Mutating a nanobody against Streptococcus PduH

The nanobody covered a patch of the Streptococcus PduH protein where a helix lay beside a beta strand, bordered by loops. The helix offered small side chains, a tyrosine and acidic groups, while the strand offered hydrophobic side chains and backbone available for hydrogen bonding.

Target sequence: MELAYTRKPTIRLIATDNAPADKVAQIGYGIEEEGIPFSLVSPDELSDPVSLAHVAATQSQLLVGIACDGRDAVLHYRNLPLEKFIYRIKDYSAIPDHVLRLFGSNAARLVKGVPFKKSDLLETSF

Starting nanobody sequence: QVQLQESGGGLVQAGDSLRLSCAASGRISKHFVMGWFRQAPGKEREFVAGIHLAVGRTHYADFVKGRFTISRDNVKNTVYLQMNSLKPEDTAVYYCAAGYMSYDYDDPEYYDYWGQGTQVTVSS

The two are predicted to dock like this:
């Protein structure tokens, strides 16, 4: 089906083949716990994770994108400049699952317009 | 590219058990969910069960009521559907499907790859 608007709006996750699938799944569960739809795809072109996250946000009708490569997870928003990601977790394969769920929850909270959950493990660009 | 091949369908009597297999080949992503849908004549394709390949989380349609169990063998890239206590209402073509993880695990539009189907017929 070529008509993209026949699917409901989702947060877009882009995950590379070498992204740790169990950790990517935890991020997805965090979004699910907030009740916001998401969809996961592989990247069309490989790039740095901040750029991929912005691409994911531009593909999302909810304006929110996440990219997960082999090392980093990045949360971005379509209307921000490329370098102004919202949150980043470096080396997320070593991060406890509840923090990854919190990261996913914050993507959904961005959609809802409600306050983020805080963690010192989440890096910002601002 | 992913190819899916179902096997194990057939004709059985009500109350019998049957085990379906779906062998996946090609570029199998560890981010995939694999699942089973079924379609009876004149009806829309409906979700039966799904499993996330990396973590093993499963989902079942309400009509399953614990009669069916989905499982995986990641070494063989094969997913199984054990169907117990079969009823005539379970008569359908059963399709294996694969796609990336999503919120809507029961929506066929989120599955990019499909097998050709295997017929299950349950006589009364």
């Amino acid at each position: 089906m070529e008509l993209a608007y026949t699917r409901k709006p989702t947060i877009r996750l882009i995950a590379t083949d070498n992204a740790p699938a169990d950790k990517v799944a935890q991020i997805g569960y965090g979004i699910e716990e907030e009740g916001i739809p998401f969809s996961l795809v592989s990247p069309d072109e490989l790039s740095d994770p901040v750029s991929l996250a912005h691409v994911a946000a531009t593909q999302s009708q909810l304006l929110v994108g996440i990219a997960c490569d082999g090392r980093d997870a990045v949360l971005h928003y379509r209307n921000l400049p490329l370098e102004k990601f919202i949150y980043r977790i470096k080396d997320y394969s070593a991060i406890p699952d509840h923090v990854l769920r919190l990261f996913g929850s914050n993507a959904a909270r961005l959609v809802k317009g409600v306050p983020f959950k805080k963690s010192d493990l989440l890096e910002t660009s601002f | 590219q992913v190819q899916l091949q179902e096997s194990g369908g057939g004709l059985v009597q009500a109350g019998d058990s049957l085990r379906l297999s779906c062998a996946a080949s090609g570029r199998i992503s560890k981010h995939f969910v694999m699942g089973w849908f079924r379609q009876a004549p004149g009806k829309e394709r409906e979700f039966v069960a799904g499993i996330h390949l990396a973590v093993g989380r499963t989902h079942y349609a309400d009509f399953v009521k614990g009669r069916f169990t989905i499982s995986r063998d990641n070494v063989k890239n094969t997913v199984y559907l054990q169907m117990n206590s079969l009823k005539p209402e379970d008569t359908a073509v059963y399709y294996c499907a694969a796609g990336y993880m999503s919120y809507d695990y029961d929506d066929p539009e989120y599955y990019d790859y499909w097998g050709q189907g295997t017929q299950v017929t349950v006589s009364s």

All structures and binding effects here were model predictions, and experiments might show something different. Residues were numbered sequentially along each chain, without an antibody numbering scheme. Each variant carried one nanobody mutation and was compared with the baseline, the best design up to that point.

1. The first variant changed histidine 52 to tyrosine in CDR2, where the histidine had only grazed target Ala25 and Tyr29. This sequence was predicted to bind far more loosely, and the baseline stayed. No reliable bound arrangement emerged, so crowding of the helix by the larger ring was only a possible explanation.

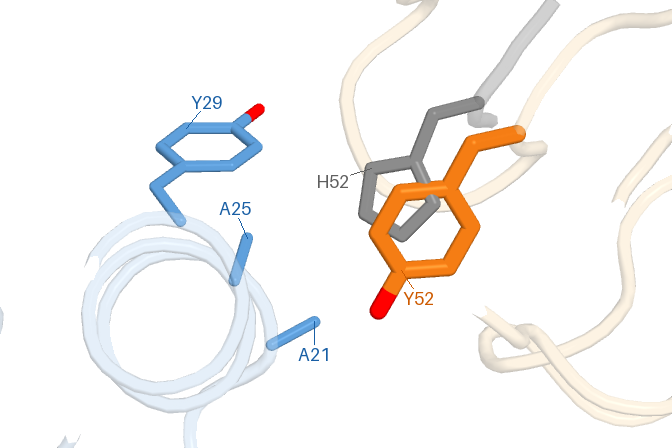
Histidine 52 to tyrosine, with the old side chain in gray, the new one in orange, and target Ala21, Ala25 and Tyr29 in blue. These views use one predicted model apiece and draw its polar contacts as dashes; the text goes by what most predictions agree on, which may be fewer bonds.

2. Mutating tyrosine 110 to valine in CDR3 removed a ring that had rested against target Arg7. Predicted binding came out stronger, and the variant became the baseline. Val110 made no lasting contact with the target, so the contacts did not explain the gain.

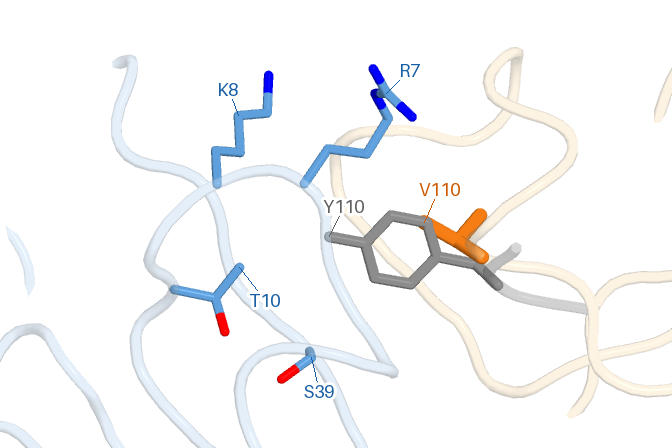
Tyrosine 110 to valine, with target Arg7, Lys8, Thr10 and Ser39.

3. Changing serine 102 to glycine in CDR3 replaced a residue that had hydrogen-bonded to the backbone of target Phe38. The prediction was reduced binding, and serine stayed. Gly102 hardly reached Phe38. Nanobody Met101 traded target Gly28 and Tyr29 for Leu40, nanobody Tyr103 lost its packing against Phe38, and nanobody Val110 picked up target Arg7. A more flexible loop may have let these neighbors shift.

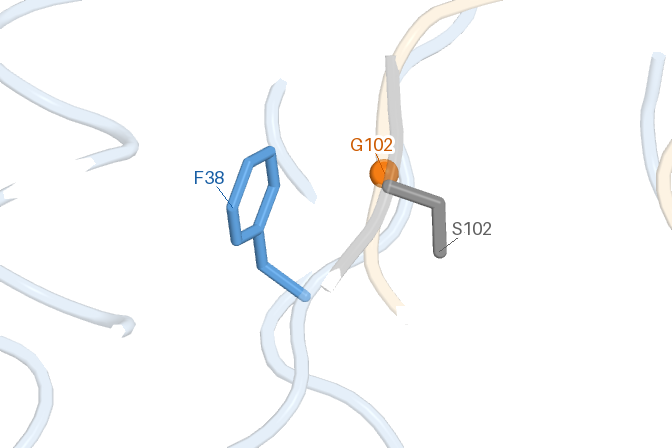
Serine 102 to glycine, with target Phe38.

4. Mutating arginine 57 to tryptophan in CDR2 replaced a side chain that had lain against target Tyr29 and formed a salt bridge with Glu32. In computed binding, the advantage went to the baseline by a wide margin. The variant could not be placed on the target with confidence. A neutral, bulky ring presumably could not stand in for the charge pair.

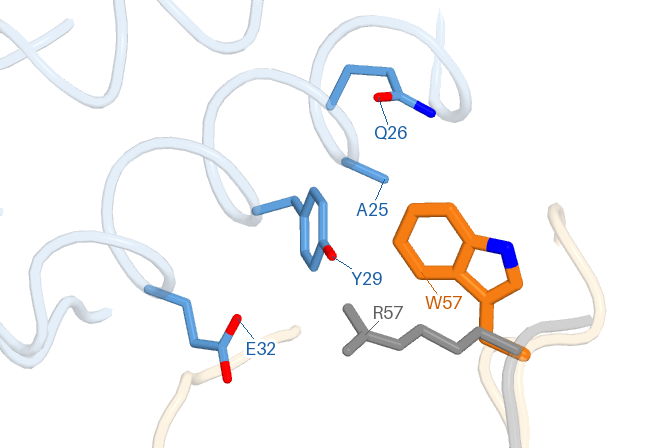
Arginine 57 to tryptophan, with target Ala25, Gln26, Tyr29 and Glu32.

5. Changing tyrosine 103 to lysine in CDR3 removed a ring that had covered target Glu32, Pro37 and Phe38. The modelled grip loosened sharply, and the mutation was dropped. No dependable pose was found. Although lysine could in principle pair with Glu32, its flexible chain probably lacked the flat surface that suited this patch.

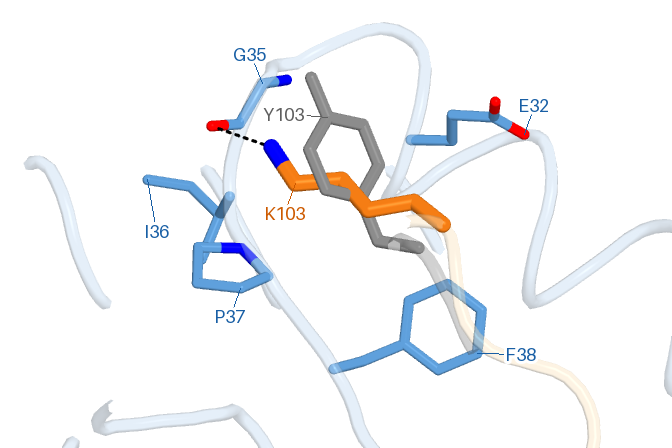
Tyrosine 103 to lysine, with target Glu32, Gly35, Ile36, Pro37 and Phe38.

6. Mutating serine 102 to leucine put a hydrophobic branch where serine had bonded to the backbone of target Phe38. The outcome was a large loss of predicted binding, leaving the baseline unchanged. The bound geometry was uncertain, but a bulky group unable to hydrogen-bond may have fitted poorly beside the polar backbone.

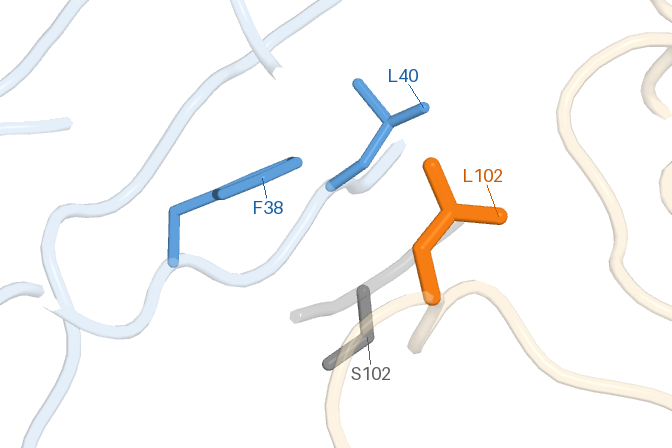
Serine 102 to leucine, with target Phe38 and Leu40.

7. Changing valine 55 to tyrosine enlarged a CDR2 residue that had sat against target Asp22. The sequence was predicted to bind much more loosely and was set aside. There was no trustworthy pose to inspect, though the ring may have needed more room than the helix allowed.

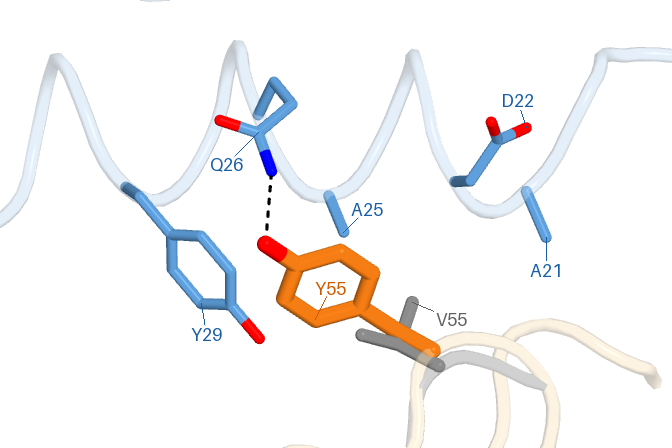
Valine 55 to tyrosine, with target Ala21, Asp22, Ala25, Gln26 and Tyr29.

8. Mutating methionine 101 to isoleucine reshaped a CDR3 side chain that had nestled among target Ala25, Gly28, Tyr29 and Phe38. Computed binding came out far weaker than for the baseline, so methionine remained. Ile101 held no stable target contact. Hydrophobicity alone seemed insufficient, perhaps because the shorter, branched chain could not reach between helix and strand.

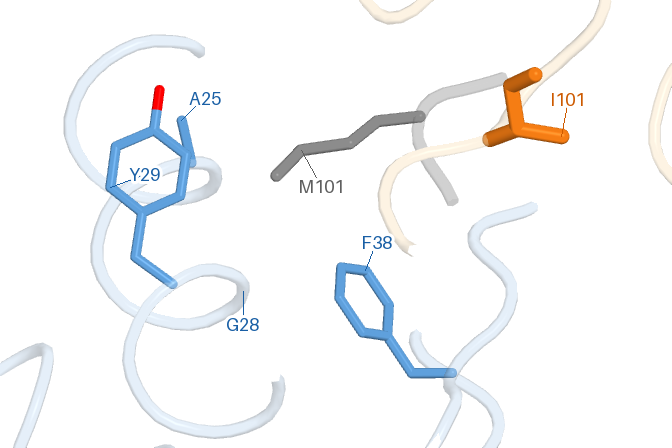
Methionine 101 to isoleucine, with target Ala25, Gly28, Tyr29 and Phe38.

9. Changing histidine 31 to methionine in CDR1 removed a ring that had touched target Ala15, Ala19, Ala21, Val24 and Leu40 and hydrogen-bonded to the Thr16 backbone. The prediction was greatly reduced binding, and histidine was kept. The variant had no well-defined pose. Methionine could have matched the nonpolar surroundings, but probably not the ring's shape or its hydrogen bond.

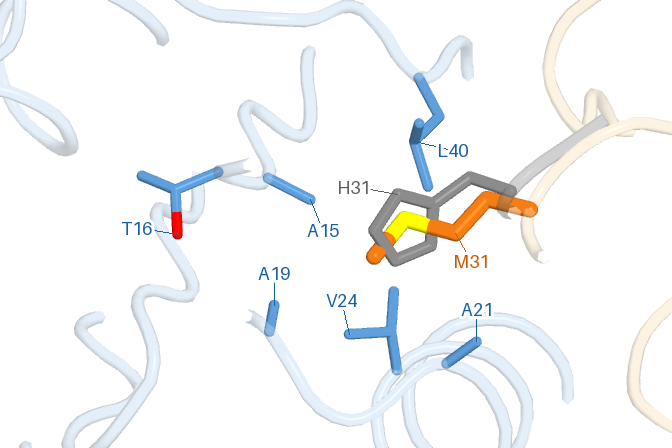
Histidine 31 to methionine, with target Ala15, Thr16, Ala19, Ala21, Val24 and Leu40.

10. Mutating arginine 57 to glycine deleted the side chain that had engaged target Tyr29 and Glu32. Predicted binding heavily favored the baseline. Gly57 made no persistent contact, and nanobody Met101 lost touch with target Gly28. Since both glycine and tryptophan fared badly, the missing arginine interactions were a likelier cause than crowding alone.

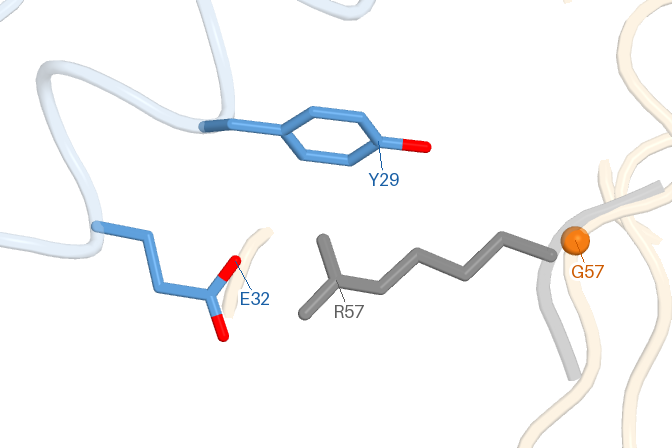
Arginine 57 to glycine, with target Tyr29 and Glu32.

11. Changing tyrosine 103 to phenylalanine took the hydroxyl off the ring lying on target Glu32, Pro37 and Phe38. The modelled grip neither tightened nor loosened appreciably, and the baseline kept tyrosine. Phe103 met the same residues. Together with the lysine variant, this suggested that the ring mattered and the hydroxyl added little.

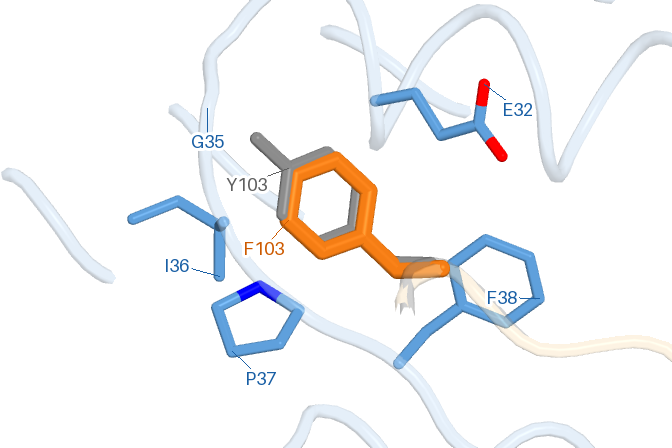
Tyrosine 103 to phenylalanine, with target Glu32, Gly35, Ile36, Pro37 and Phe38.

12. Mutating methionine 101 to phenylalanine placed a ring where methionine had contacted target Ala25, Gly28, Tyr29 and Phe38. The outcome was a gain in predicted binding, and Phe101 joined Val110 in the baseline. Its partners were unchanged. A glycine in a helix often leaves a hollow, and the broad, rigid ring may have filled the space over Gly28 more completely.

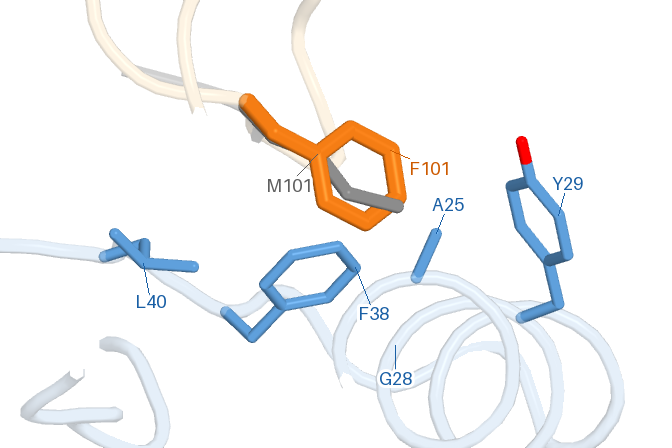
Methionine 101 to phenylalanine, with target Ala25, Gly28, Tyr29, Phe38 and Leu40.

13. Changing serine 102 to asparagine lengthened a residue that, in this baseline, only brushed target Phe38. The sequence was predicted to bind more tightly, and Asn102 was carried forward. It touched target Phe38 and Ser39 too lightly to explain the gain. The glycine and leucine results, though obtained on an earlier baseline, were consistent with a preference for a compact polar side chain.

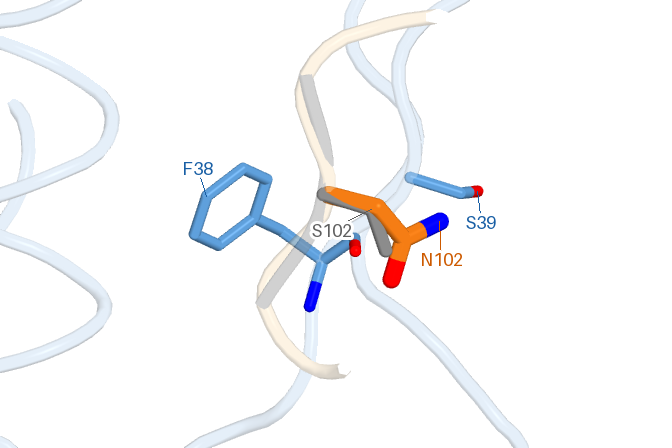
Serine 102 to asparagine, with target Phe38 and Ser39.

14. Mutating tyrosine 100 to histidine shortened a CDR3 residue that had leaned on target Leu40 and hydrogen-bonded to Ser42. Computed binding came out weaker, so tyrosine stayed. His100 kept the Leu40 contact but lost the bond, and nanobody Tyr103 parted from target Ile36. The smaller ring probably could not span the distance to Ser42.

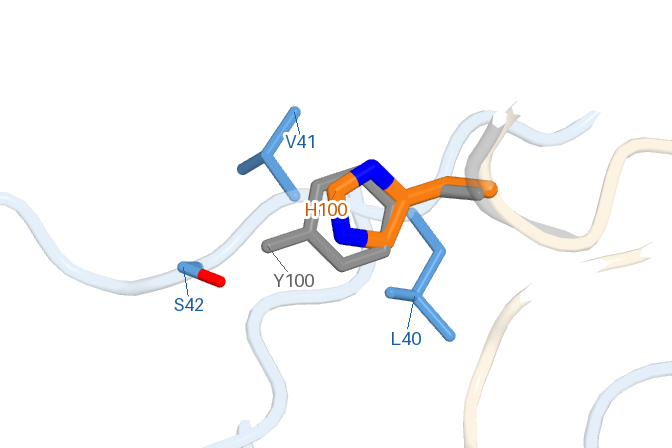
Tyrosine 100 to histidine, with target Leu40, Val41 and Ser42.

15. Changing phenylalanine 101 to methionine restored the original residue where the ring had met target Ala25, Gly28, Tyr29 and Phe38. The prediction was reduced binding, and Phe101 was retained. Methionine reached the same partners, supporting the inference that the ring fitted them better whether serine or asparagine followed it.

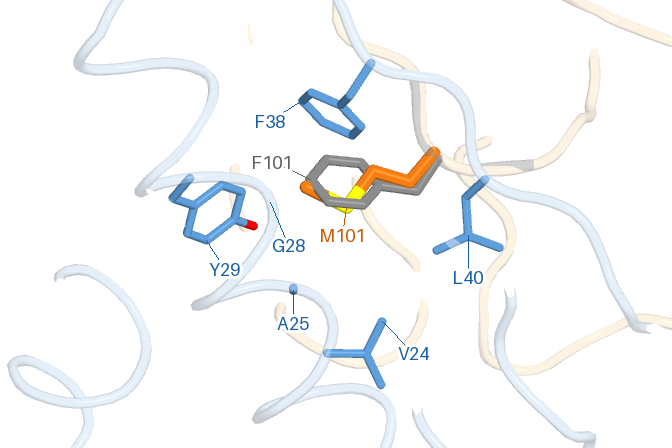
Phenylalanine 101 to methionine, with target Val24, Ala25, Gly28, Tyr29, Phe38 and Leu40.

16. Mutating phenylalanine 101 to proline replaced that same ring, which had bridged the target helix and Phe38. The advantage in predicted binding went to the baseline. Pro101 contacted target Phe38 and Leu40, with a backbone hydrogen bond to Leu40, but missed the helix. Nanobody Lys30 lost its bond to the target Asp17 backbone and its contact with Asn18, while nanobody His31 lost target Leu40. Proline seemed too short to bridge the site and may have shifted how the nanobody sat.

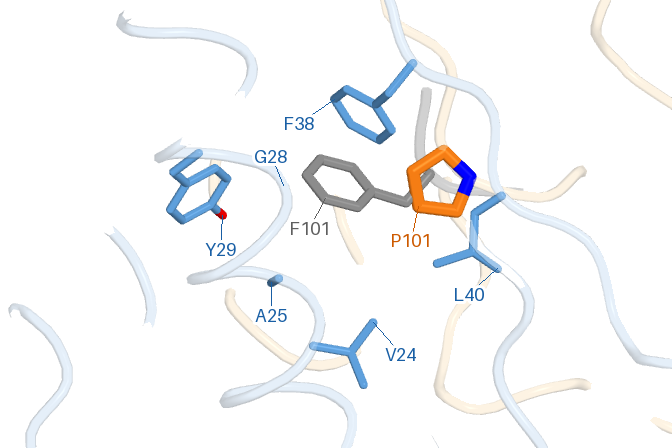
Phenylalanine 101 to proline, with target Val24, Ala25, Gly28, Tyr29, Phe38 and Leu40.

17. Changing arginine 57 to lysine kept a positive charge where arginine had lain on target Tyr29 and paired with Glu32. The modelled grip loosened, and arginine stayed. Lys57 still touched Tyr29 but formed no salt bridge. The loss was milder than with tryptophan or glycine on the earlier baseline, suggesting that lysine did part of the job, while pairing with Glu32 depended on arginine's longer reach and forked tip.

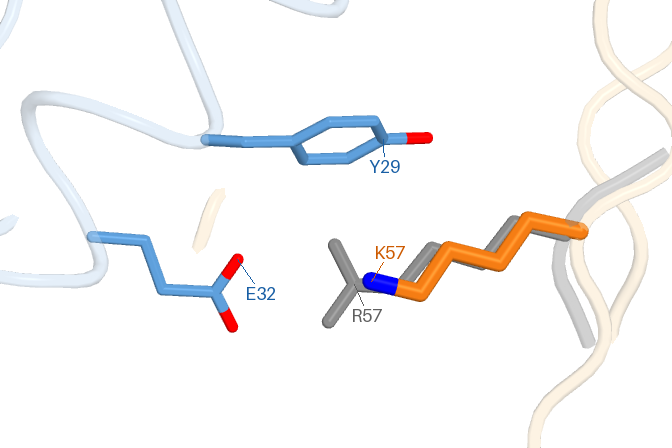
Arginine 57 to lysine, with target Tyr29 and Glu32.

The best design was variant 13, which combined tyrosine 110 to valine, methionine 101 to phenylalanine and serine 102 to asparagine. Its predicted binding was far better than that of the starting nanobody, and its interface was modelled with moderate confidence.

Final nanobody sequence: QVQLQESGGGLVQAGDSLRLSCAASGRISKHFVMGWFRQAPGKEREFVAGIHLAVGRTHYADFVKGRFTISRDNVKNTVYLQMNSLKPEDTAVYYCAAGYFNYDYDDPEVYDYWGQGTQVTVSS

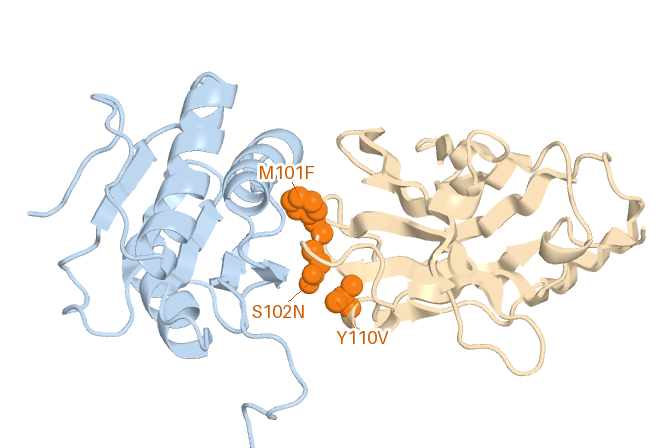
The whole final complex, with the target in pale blue, the nanobody in pale orange, and its Phe101, Asn102 and Val110 side chains as orange spheres.

The predictions favored a binder whose CDR3 laid aromatic rings across the helix and strand. Phe101 bridged the two, tyrosine or phenylalanine at 103 covered target Pro37 and Phe38, and Tyr100 reached target Ser42. Outside CDR3, they favored His31, a hydrogen-bonding ring in a mostly nonpolar pocket, and Arg57, paired with target Glu32. Asparagine at 102 and valine at 110 helped for reasons the contacts left unclear. Nanobody Lys30 and Asp104 also made polar contacts but were never varied. The predictions argued against tyrosine at 52 or 55, short side chains at 101, glycine or leucine at 102, lysine at 103, and replacements that gave up the polar interactions at 31, 57 or 100.